# Editing a minibinder against an HTH arsR-type domain-containing protein

The target is an HTH arsR-type domain-containing protein from Loigolactobacillus bifermentans.

Target sequence: MNVNLDTKKHFVVPKEPVLDEMTTLFKILGDKTRVRILYVLFEAERPVSEIVALVGKSQSTISHQLQTLKQAGLVKNRRDGQTIYYALADTHVITIFSQMIQHATEMDSKNK

Starting binder: SEEKLEYALQLFDINAKMWKRIRRSEGITDKELLKKLAKLKDEMYEEMMENYDDKEKLKEIAQKYLDMLMQNIKEHKAQ

Structure prediction before any mutation:
């Protein structure tokens, strides 16, 4: 009898670099200010001034947090004249964040 | 009940926003595809309202229509 143990190995745990990336992303998402930024970008692409107004922190704080999110691959930006716009980085990020919102919304509805 | 209907409307709103973000992120500008996707979004709304009191069914509906959205985008880009 020949059991394919190699196939089971491939589905047990992620390789170390993938696990490191996943834990880094969870640490970044464990901050309420950064989550609030991602949420307002889920609603619409926005210039930095609008993110500042919606989140209610200083411009320097928001700009710093946006750079952190960009370096982590969670947001992207573009320049239009003197204005910098931010958006969620790609379809993966959009889908993941949507599922987190949907899950949290479901949990809130169970408490009503 | 009113609470279940509110949840269904919230779920639809989250998914509609997700659809808009995905369409923009994928660079979809084709007018015929945009019209087809708008029709699919309307169908998702109707199906969710028909099942507003069944949270597990609502989740199935949301996933079904997300799969349809992604398939339509994939097929369009393959042309």
């Amino acid at each position: 009898m020949n059991v394919n143990l190699d196939t089971k190995k491939h589905f047990v745990v992620p390789k170390e670099p993938v696990l490191d990336e996943m834990t880094t992303l969870f640490k970044i998402l464990g901050d309420k200010t950064r989550v609030r930024i991602l949420y307002v970008l889920f609603e619409a692409e926005r210039p930095v001034s609008e993110i500042v107004a919606l989140v209610g922190k200083s411009q320097s704080t928001i700009s710093h947090q946006l750079q952190t999110l960009k370096q982590a691959g969670l947001v992207k930006n573009r320049r239009d004249g003197q204005t910098i716009y931010y958006a969620l980085a790609d379809t993966h990020v959009i889908t993941i964040f949507s599922q987190m919102i949907q899950h949290a919304t479901e949990m809130d509805s169970k408490n009503k | 009940s009113e609470e279940k209907l509110e949840y269904a409307l919230q779920l639809f709103d989250i998914n509609a926003k997700m659809w808009k973000r995905i369409r923009r992120s994928e660079g979809i500008t084709d007018k015929e595809l945009l019209k087809k996707l708008a029709k699919l979004k309307d169908e998702m709304y109707e199906e969710m309202m028909e099942n507003y009191d069944d949270k597990e069914k609502l989740k199935e509906i949301a996933q079904k229509y997300l799969d349809m959205l992604m398939q339509n985008i994939k097929e369009h880009k393959a042309q």

Every structure and outcome here is a computed prediction, and none rests on measurement.

## Round 1: M18Q+R23I+K55Y

Q: What do M18Q+R23I+K55Y do to the starting design?

A: They bring a predicted gain and are carried forward. On the binder's first helix, Gln18 rests against target Phe42 and Ser98 as methionine did, and its amide adds a hydrogen bond to Ser98. On the third helix, Tyr55 keeps lysine's hydrogen bond to target Ser109 and also lies against Ser109 and Lys110. Binder position 23 has no lasting contact either way. The additions plausibly outweigh a lost hydrogen bond from binder Asn15 to target Gln102, though no single edit can take the credit.

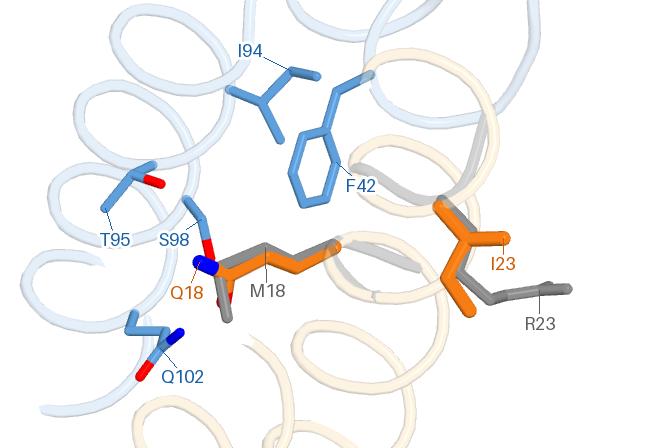
M18Q and R23I, with old side chains gray, new ones orange, and target residues including Phe42 and Ser98 blue. These views use one predicted model apiece and draw its polar contacts as dashes; only those that persist from model to model count as bonds in the text.

## Round 2: E26D+Y55L

Q: How does the binder fare with a shorter acid and an aliphatic replacement for tyrosine, E26D+Y55L?

A: It is a far poorer predicted binder than the best design so far. Binder Asp26 still hydrogen-bonds to target Thr91. Leu55, however, leans on target Glu106 and gives up tyrosine's contacts with Ser109 and Lys110. Losing the ring and hydroxyl is the more visible explanation, but the shorter acid may also cost something.

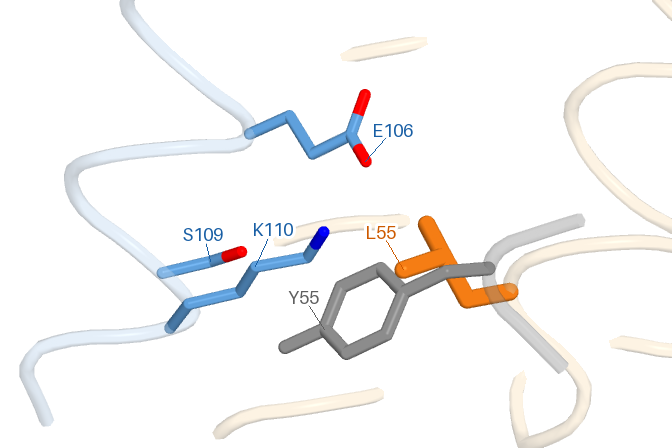
Y55L beside target Glu106, Ser109 and Lys110.

## Round 3: Y7K+M70I

Q: What follows from Y7K+M70I, on the binder's first and third helices?

A: A large predicted loss follows. Binder Tyr7 lay across target Thr105, Glu106 and Ser109, while Met70 met target Thr91. The variant cannot be placed reliably, so its contacts are unknown. Flexible lysine may be a poor substitute for a broad ring, and isoleucine may lack methionine's reach.

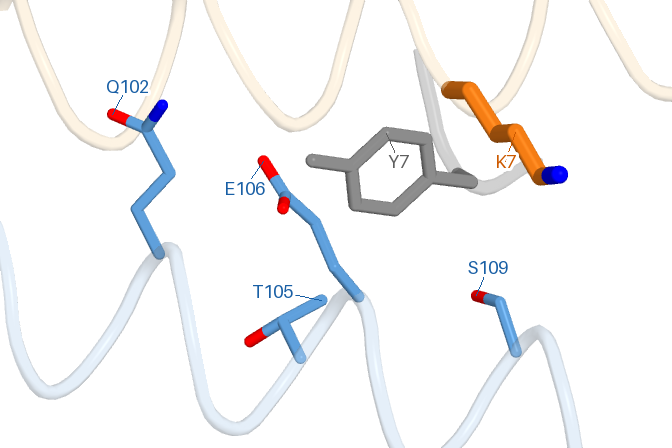
Y7K with target Thr105, Glu106 and Ser109.

## Round 4: Y7N+N15T

Q: What about two small polar replacements, Y7N+N15T?

A: The predicted loss is again large, and the binding position is uncertain. Binder Asn15 only grazed target Gln102, whereas Tyr7 covered a stretch of target helix. That casts more suspicion on removing the ring, although the two effects are not separated.

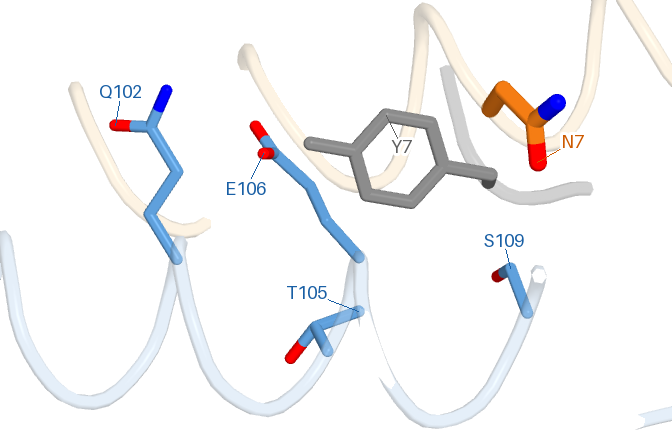
Y7N near target Thr105, Glu106 and Ser109.

## Round 5: L11S+S25Y

Q: L11S+S25Y shrinks one side chain and enlarges another. What is the result?

A: The variant is a much poorer predicted binder, with no dependable placement. Binder Leu11 rested on target Gln102, and Ser25 sat just within reach of target Lys76, Asp90, Thr91 and Ile94. Serine may leave a gap at the first site, or tyrosine may crowd the second.

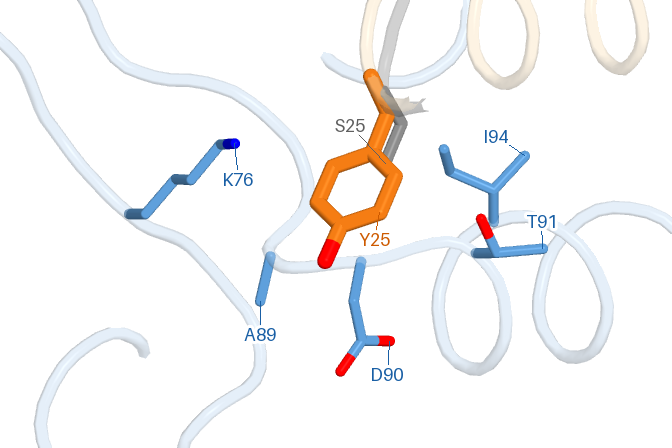
S25Y among target Lys76, Asp90, Thr91 and Ile94.

## Round 6: Y7N+L11S

Q: How do Y7N+L11S behave when paired with each other?

A: Together they give a large predicted loss, and no trustworthy complex emerges. Binder Tyr7 and Leu11, one helical turn apart, covered the target from Gln102 to Ser109. Small polar replacements probably leave too little surface to do that job.

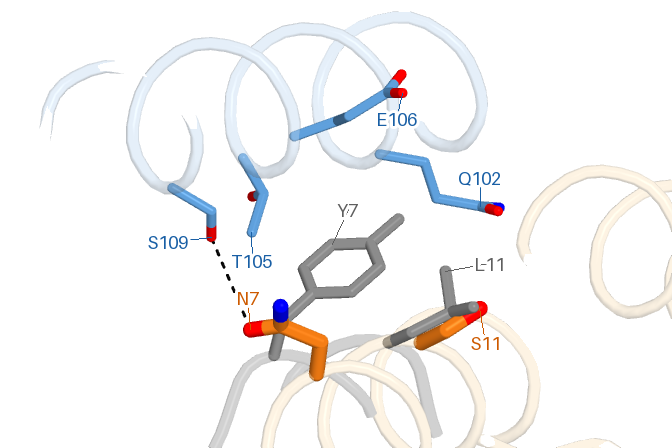
Y7N and L11S opposite target Gln102, Thr105, Glu106 and Ser109.

## Round 7: L11F+L33E

Q: Where do an added ring and an added charge, L11F+L33E, take the design?

A: They make it a poorer predicted binder. Binder Phe11 contacts target Gln102 as leucine did, and binder Asn15 regains its hydrogen bond there. Position 33, on the binder's second helix, stays off the interface. These contacts do not explain the loss; glutamate might disturb the binder's own packing.

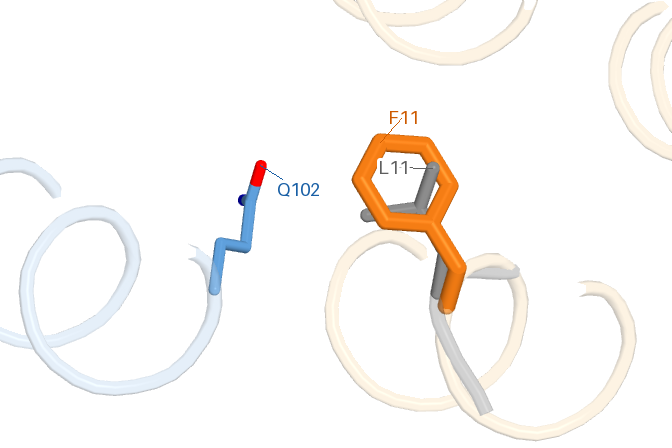
L11F next to target Gln102.

## Round 8: N15A+R24E+A62N

Q: What is the net effect of N15A+R24E+A62N?

A: Predicted binding is about unchanged, so the round 1 design stays. Reversing the charge at binder position 24 removes a salt bridge to target Glu45, but also a possible repulsion from target Arg78. Ala15 gives up a faint contact with target Gln102, which binder Asn62 now hydrogen-bonds. Binder Gln18 and Arg21 gain hydrogen bonds to target Thr95 and the Phe42 backbone, respectively. Gains and losses may simply cancel.

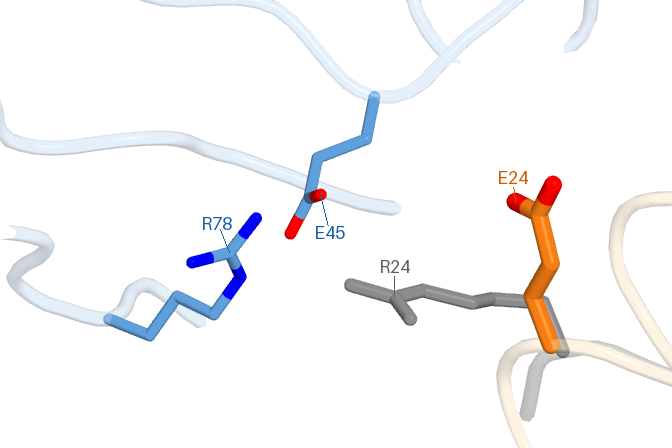
R24E with target Glu45 and Arg78.

## Round 9: Q18T+E26T

Q: How do two threonines, Q18T+E26T, suit the interface?

A: A large predicted loss results. Binder Thr18 preserves the contacts with target Phe42 and Ser98, hydrogen bond included. Thr26 loses glutamate's hydrogen bond to target Thr91 and scarcely reaches it. This points toward position 26, although threonine's branched side chain is also generally less comfortable in a helix.

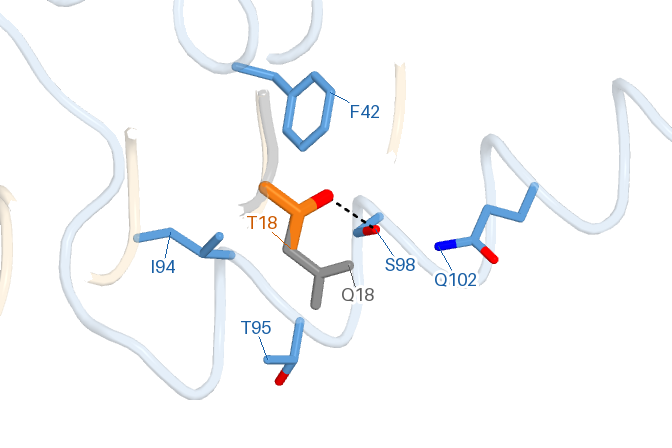
Q18T facing target Phe42 and Ser98.

## Round 10: W19F+D67N

Q: W19F+D67N alters two binder residues with no lasting target contact. What happens?

A: The variant is a better predicted binder and becomes the best design so far. Neither new side chain engages the target. Elsewhere, binder Asn15 recovers its hydrogen bond to target Gln102, and binder Ser25 forms one to the backbone of target Thr91. A smaller ring or a removed charge may let the helices settle differently, which would make the benefit indirect.

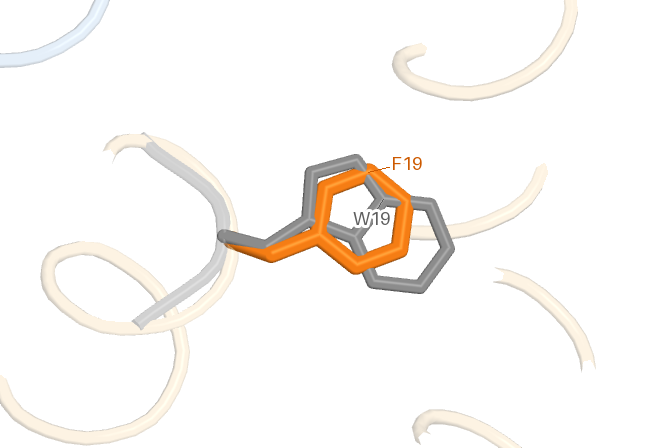
W19F, with no target residue near enough to draw.

## Round 11: L33E+Y55K

Q: What comes of L33E+Y55K, which restores the starting lysine at binder position 55?

A: The pair produces a predicted loss. Lys55 keeps the hydrogen bond to target Ser109 but lacks tyrosine's packing against Ser109 and Lys110, suggesting that the ring contributes. However, binder Glu33, still without a target contact, also appeared in the loss of round 7 and could be responsible.

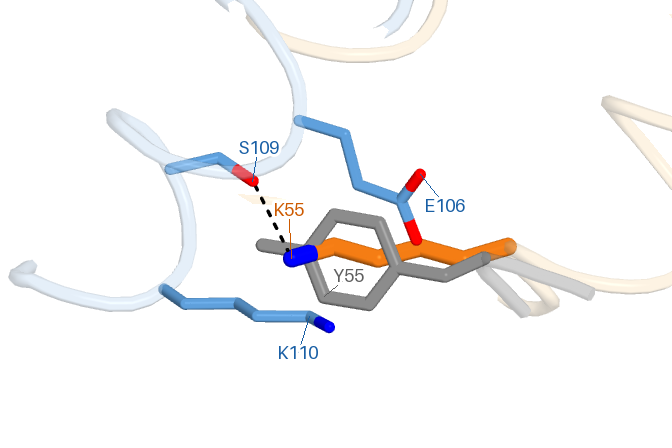
Y55K alongside target Glu106, Ser109 and Lys110.

## Round 12: E26M+Y55F

Q: How does the design respond to two less polar side chains, E26M+Y55F?

A: It becomes a far poorer predicted binder whose position on the target is unresolved. Binder Glu26 and Tyr55 made hydrogen bonds to target Thr91 and Ser109, at opposite ends of the interface. Methionine is a weak acceptor and phenylalanine has no hydroxyl, so both ends may loosen together.

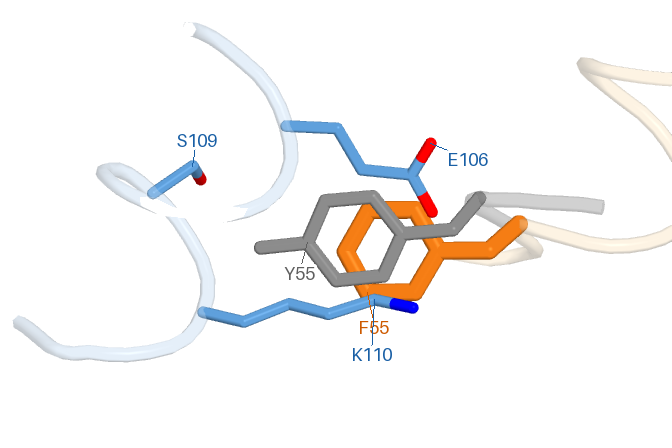
Y55F, with the variant overlaid on the earlier design's pose, near target Glu106, Ser109 and Lys110.

## Round 13: Q10K+K59R

Q: Q10K+K59R adds one positive charge and reshapes another. Which way does it go?

A: This is a predicted gain, and both edits are kept. Binder Lys10 lies against target Thr105 as glutamine did. Arg59 retains the salt bridge to target Glu106 and now packs against it too, while binder Glu56 no longer sits close to that acid. A better fit around Glu106 may outweigh the new like-charge pairings of Lys10 with target Lys112 and Arg59 with target Lys110. Neither edit is tested alone.

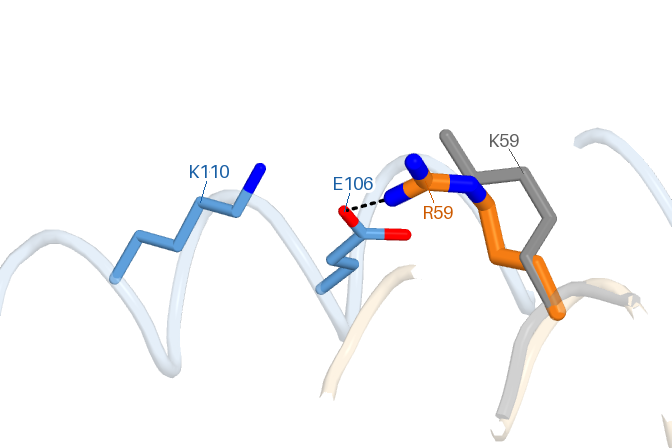
K59R with target Glu106 and Lys110.

## Round 14: E6K+I22M

Q: What do a charge reversal and a longer hydrophobic side chain, E6K+I22M, produce?

A: They yield a poorer predicted binder. Lys6 loses glutamate's slight contact with target Lys112. Met22 meets target Thr91 and Ile94 as isoleucine did, but its binder neighbors change: Ser25 and Glu26 lose their hydrogen bonds to Thr91, Glu26 merely rests against it, and Met70 loses its packing there. The new methionine may unsettle this cluster.

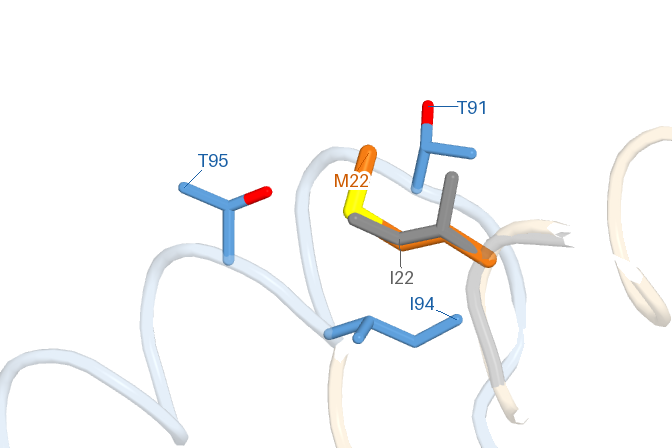
I22M against target Thr91, Ile94 and Thr95.

## Round 15: E6R+R21L

Q: With E6R+R21L, one arginine arrives and another leaves. What changes?

A: Predicted binding holds about level, and the edits are not adopted. Binder Arg6 finds no steady partner. Leu21 keeps arginine's contacts with target Phe42 and Ile94 but loses Ala44 and the hydrogen bond to the Glu43 backbone. Binder Gln18 also comes off Phe42, while binder Glu3 and Ser25 gain hydrogen bonds to target Ser109 and Thr91. These may compensate, or nonpolar packing may be most of what position 21 supplies.

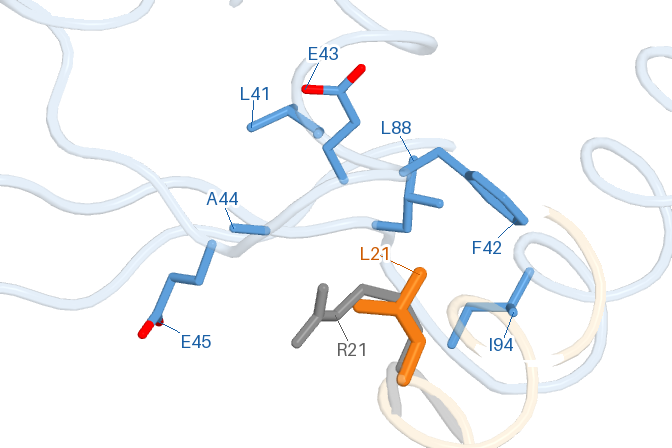
R21L amid target Phe42, Glu43, Ala44 and Ile94.

## Round 16: Q18L+R24E+R59L

Q: How do two leucines and an acid, Q18L+R24E+R59L, compare with the best design so far?

A: They cause a large predicted loss. Binder Leu18 touches target Phe42, Ile94 and Ser98, but its side chain cannot hydrogen-bond. Glu24 and Leu59 forfeit the salt bridges to target Glu45 and Glu106, and binder Ile22 and Tyr55 lose some packing. Because R24E was tolerated in round 8, albeit in different company, the leucines seem the likelier cause.

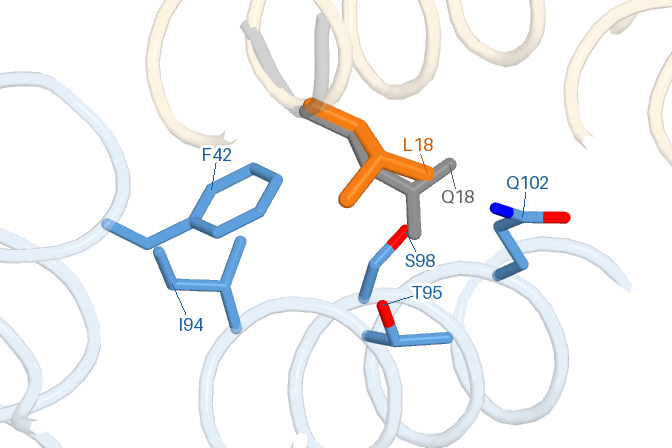
Q18L near target Phe42, Ile94 and Ser98.

## Round 17: I14E+R24E

Q: What happens when I14E+R24E puts two glutamates on the binder's first helix?

A: The predicted loss is large, and the variant has no reliable bound arrangement. Binder Ile14 nestled among target Phe42, Ile101, Gln102 and Thr105. Burying a charge in that partly hydrophobic site is probably costly, and Glu24 would also face the like charge of target Glu45.

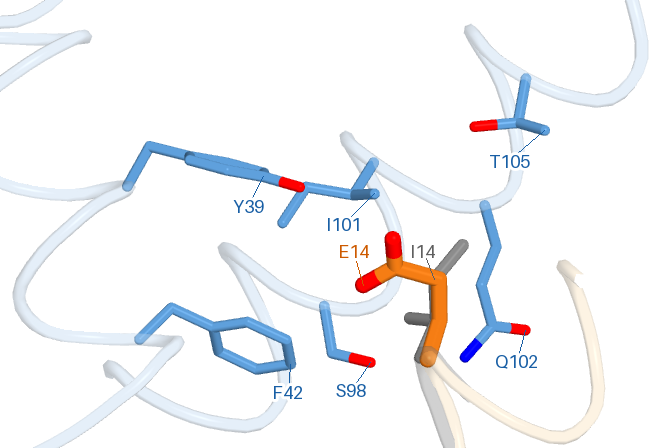
I14E with target Phe42, Ile101, Gln102 and Thr105.

## Round 18: I14L+E26K

Q: What is the effect of I14L+E26K, an isomer swap plus a charge reversal?

A: The result is a much poorer predicted binder. Leu14 keeps target Phe42, Ile101 and Gln102 but misses Thr105. Lys26 only brushes target Thr91, losing glutamate's hydrogen bond, and the bonds from binder Asn15 and Ser25 disappear too. Either the altered branching or the lost acceptor could be responsible.

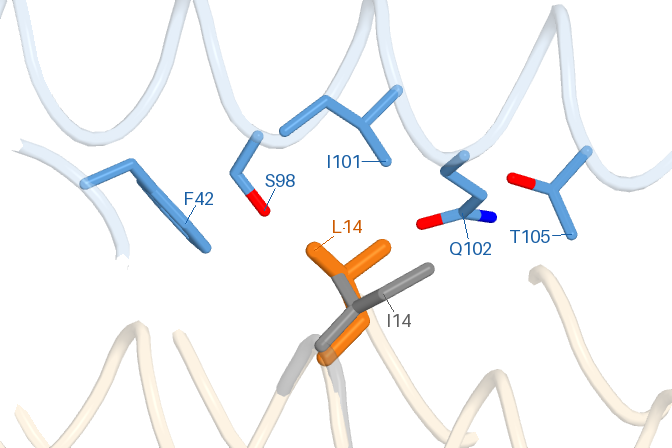
I14L among target Phe42, Ile101, Gln102 and Thr105.

## The best design and what the target wants

The best design comes from round 13 and carries Q10K+M18Q+W19F+R23I+K55Y+K59R+D67N. It is a far better predicted binder than the start, with a confidently modelled interface.

Final sequence: SEEKLEYALKLFDINAKQFKRIIRSEGITDKELLKKLAKLKDEMYEEMMENYDDYEKLREIAQKYLNMLMQNIKEHKAQ

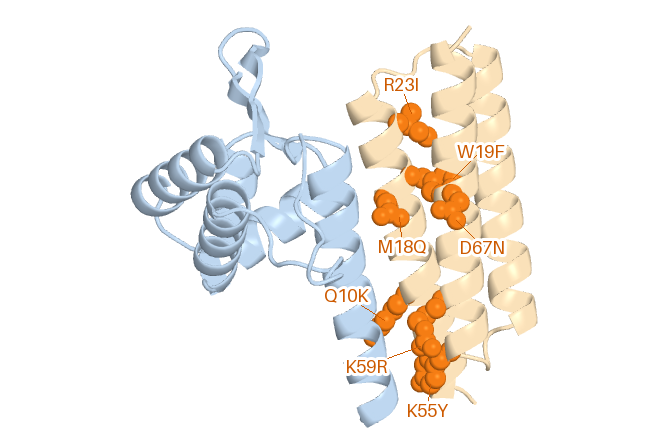
The final complex, with the target pale blue, the binder pale orange and side chains that differ from the start as orange spheres.

The predictions favor a first helix that lays substantial side chains along the target: aromatic Tyr7 over target Thr105, Glu106 and Ser109, Leu11 on target Gln102, and branched, hydrophobic Ile14 against target Phe42 and Ile101. Beside these, binder Gln18 combines packing with a hydrogen bond to target Ser98, and binder Lys17 pairs with target Glu43.

At one end, the favored designs surround target Thr91 with Ile22, a small Ser25 and the hydrogen-bond acceptor Glu26. At the other, the third helix offers Tyr55's ring and hydroxyl to target Ser109 and Lys110, and a long positive side chain, Arg59, to target Glu106. Binder positions 21 and 24 appear more tolerant, and residues away from the interface can matter too.

Since edits always come in groups, these preferences are inferences. The predictions argue against removing the ring at binder position 7 or 55, shrinking 11 to serine, charging 14, or trading the polar side chains at 18 and 59 for leucines. They also favor leaving Glu26 in place, as every variant that replaces it shows a large predicted loss.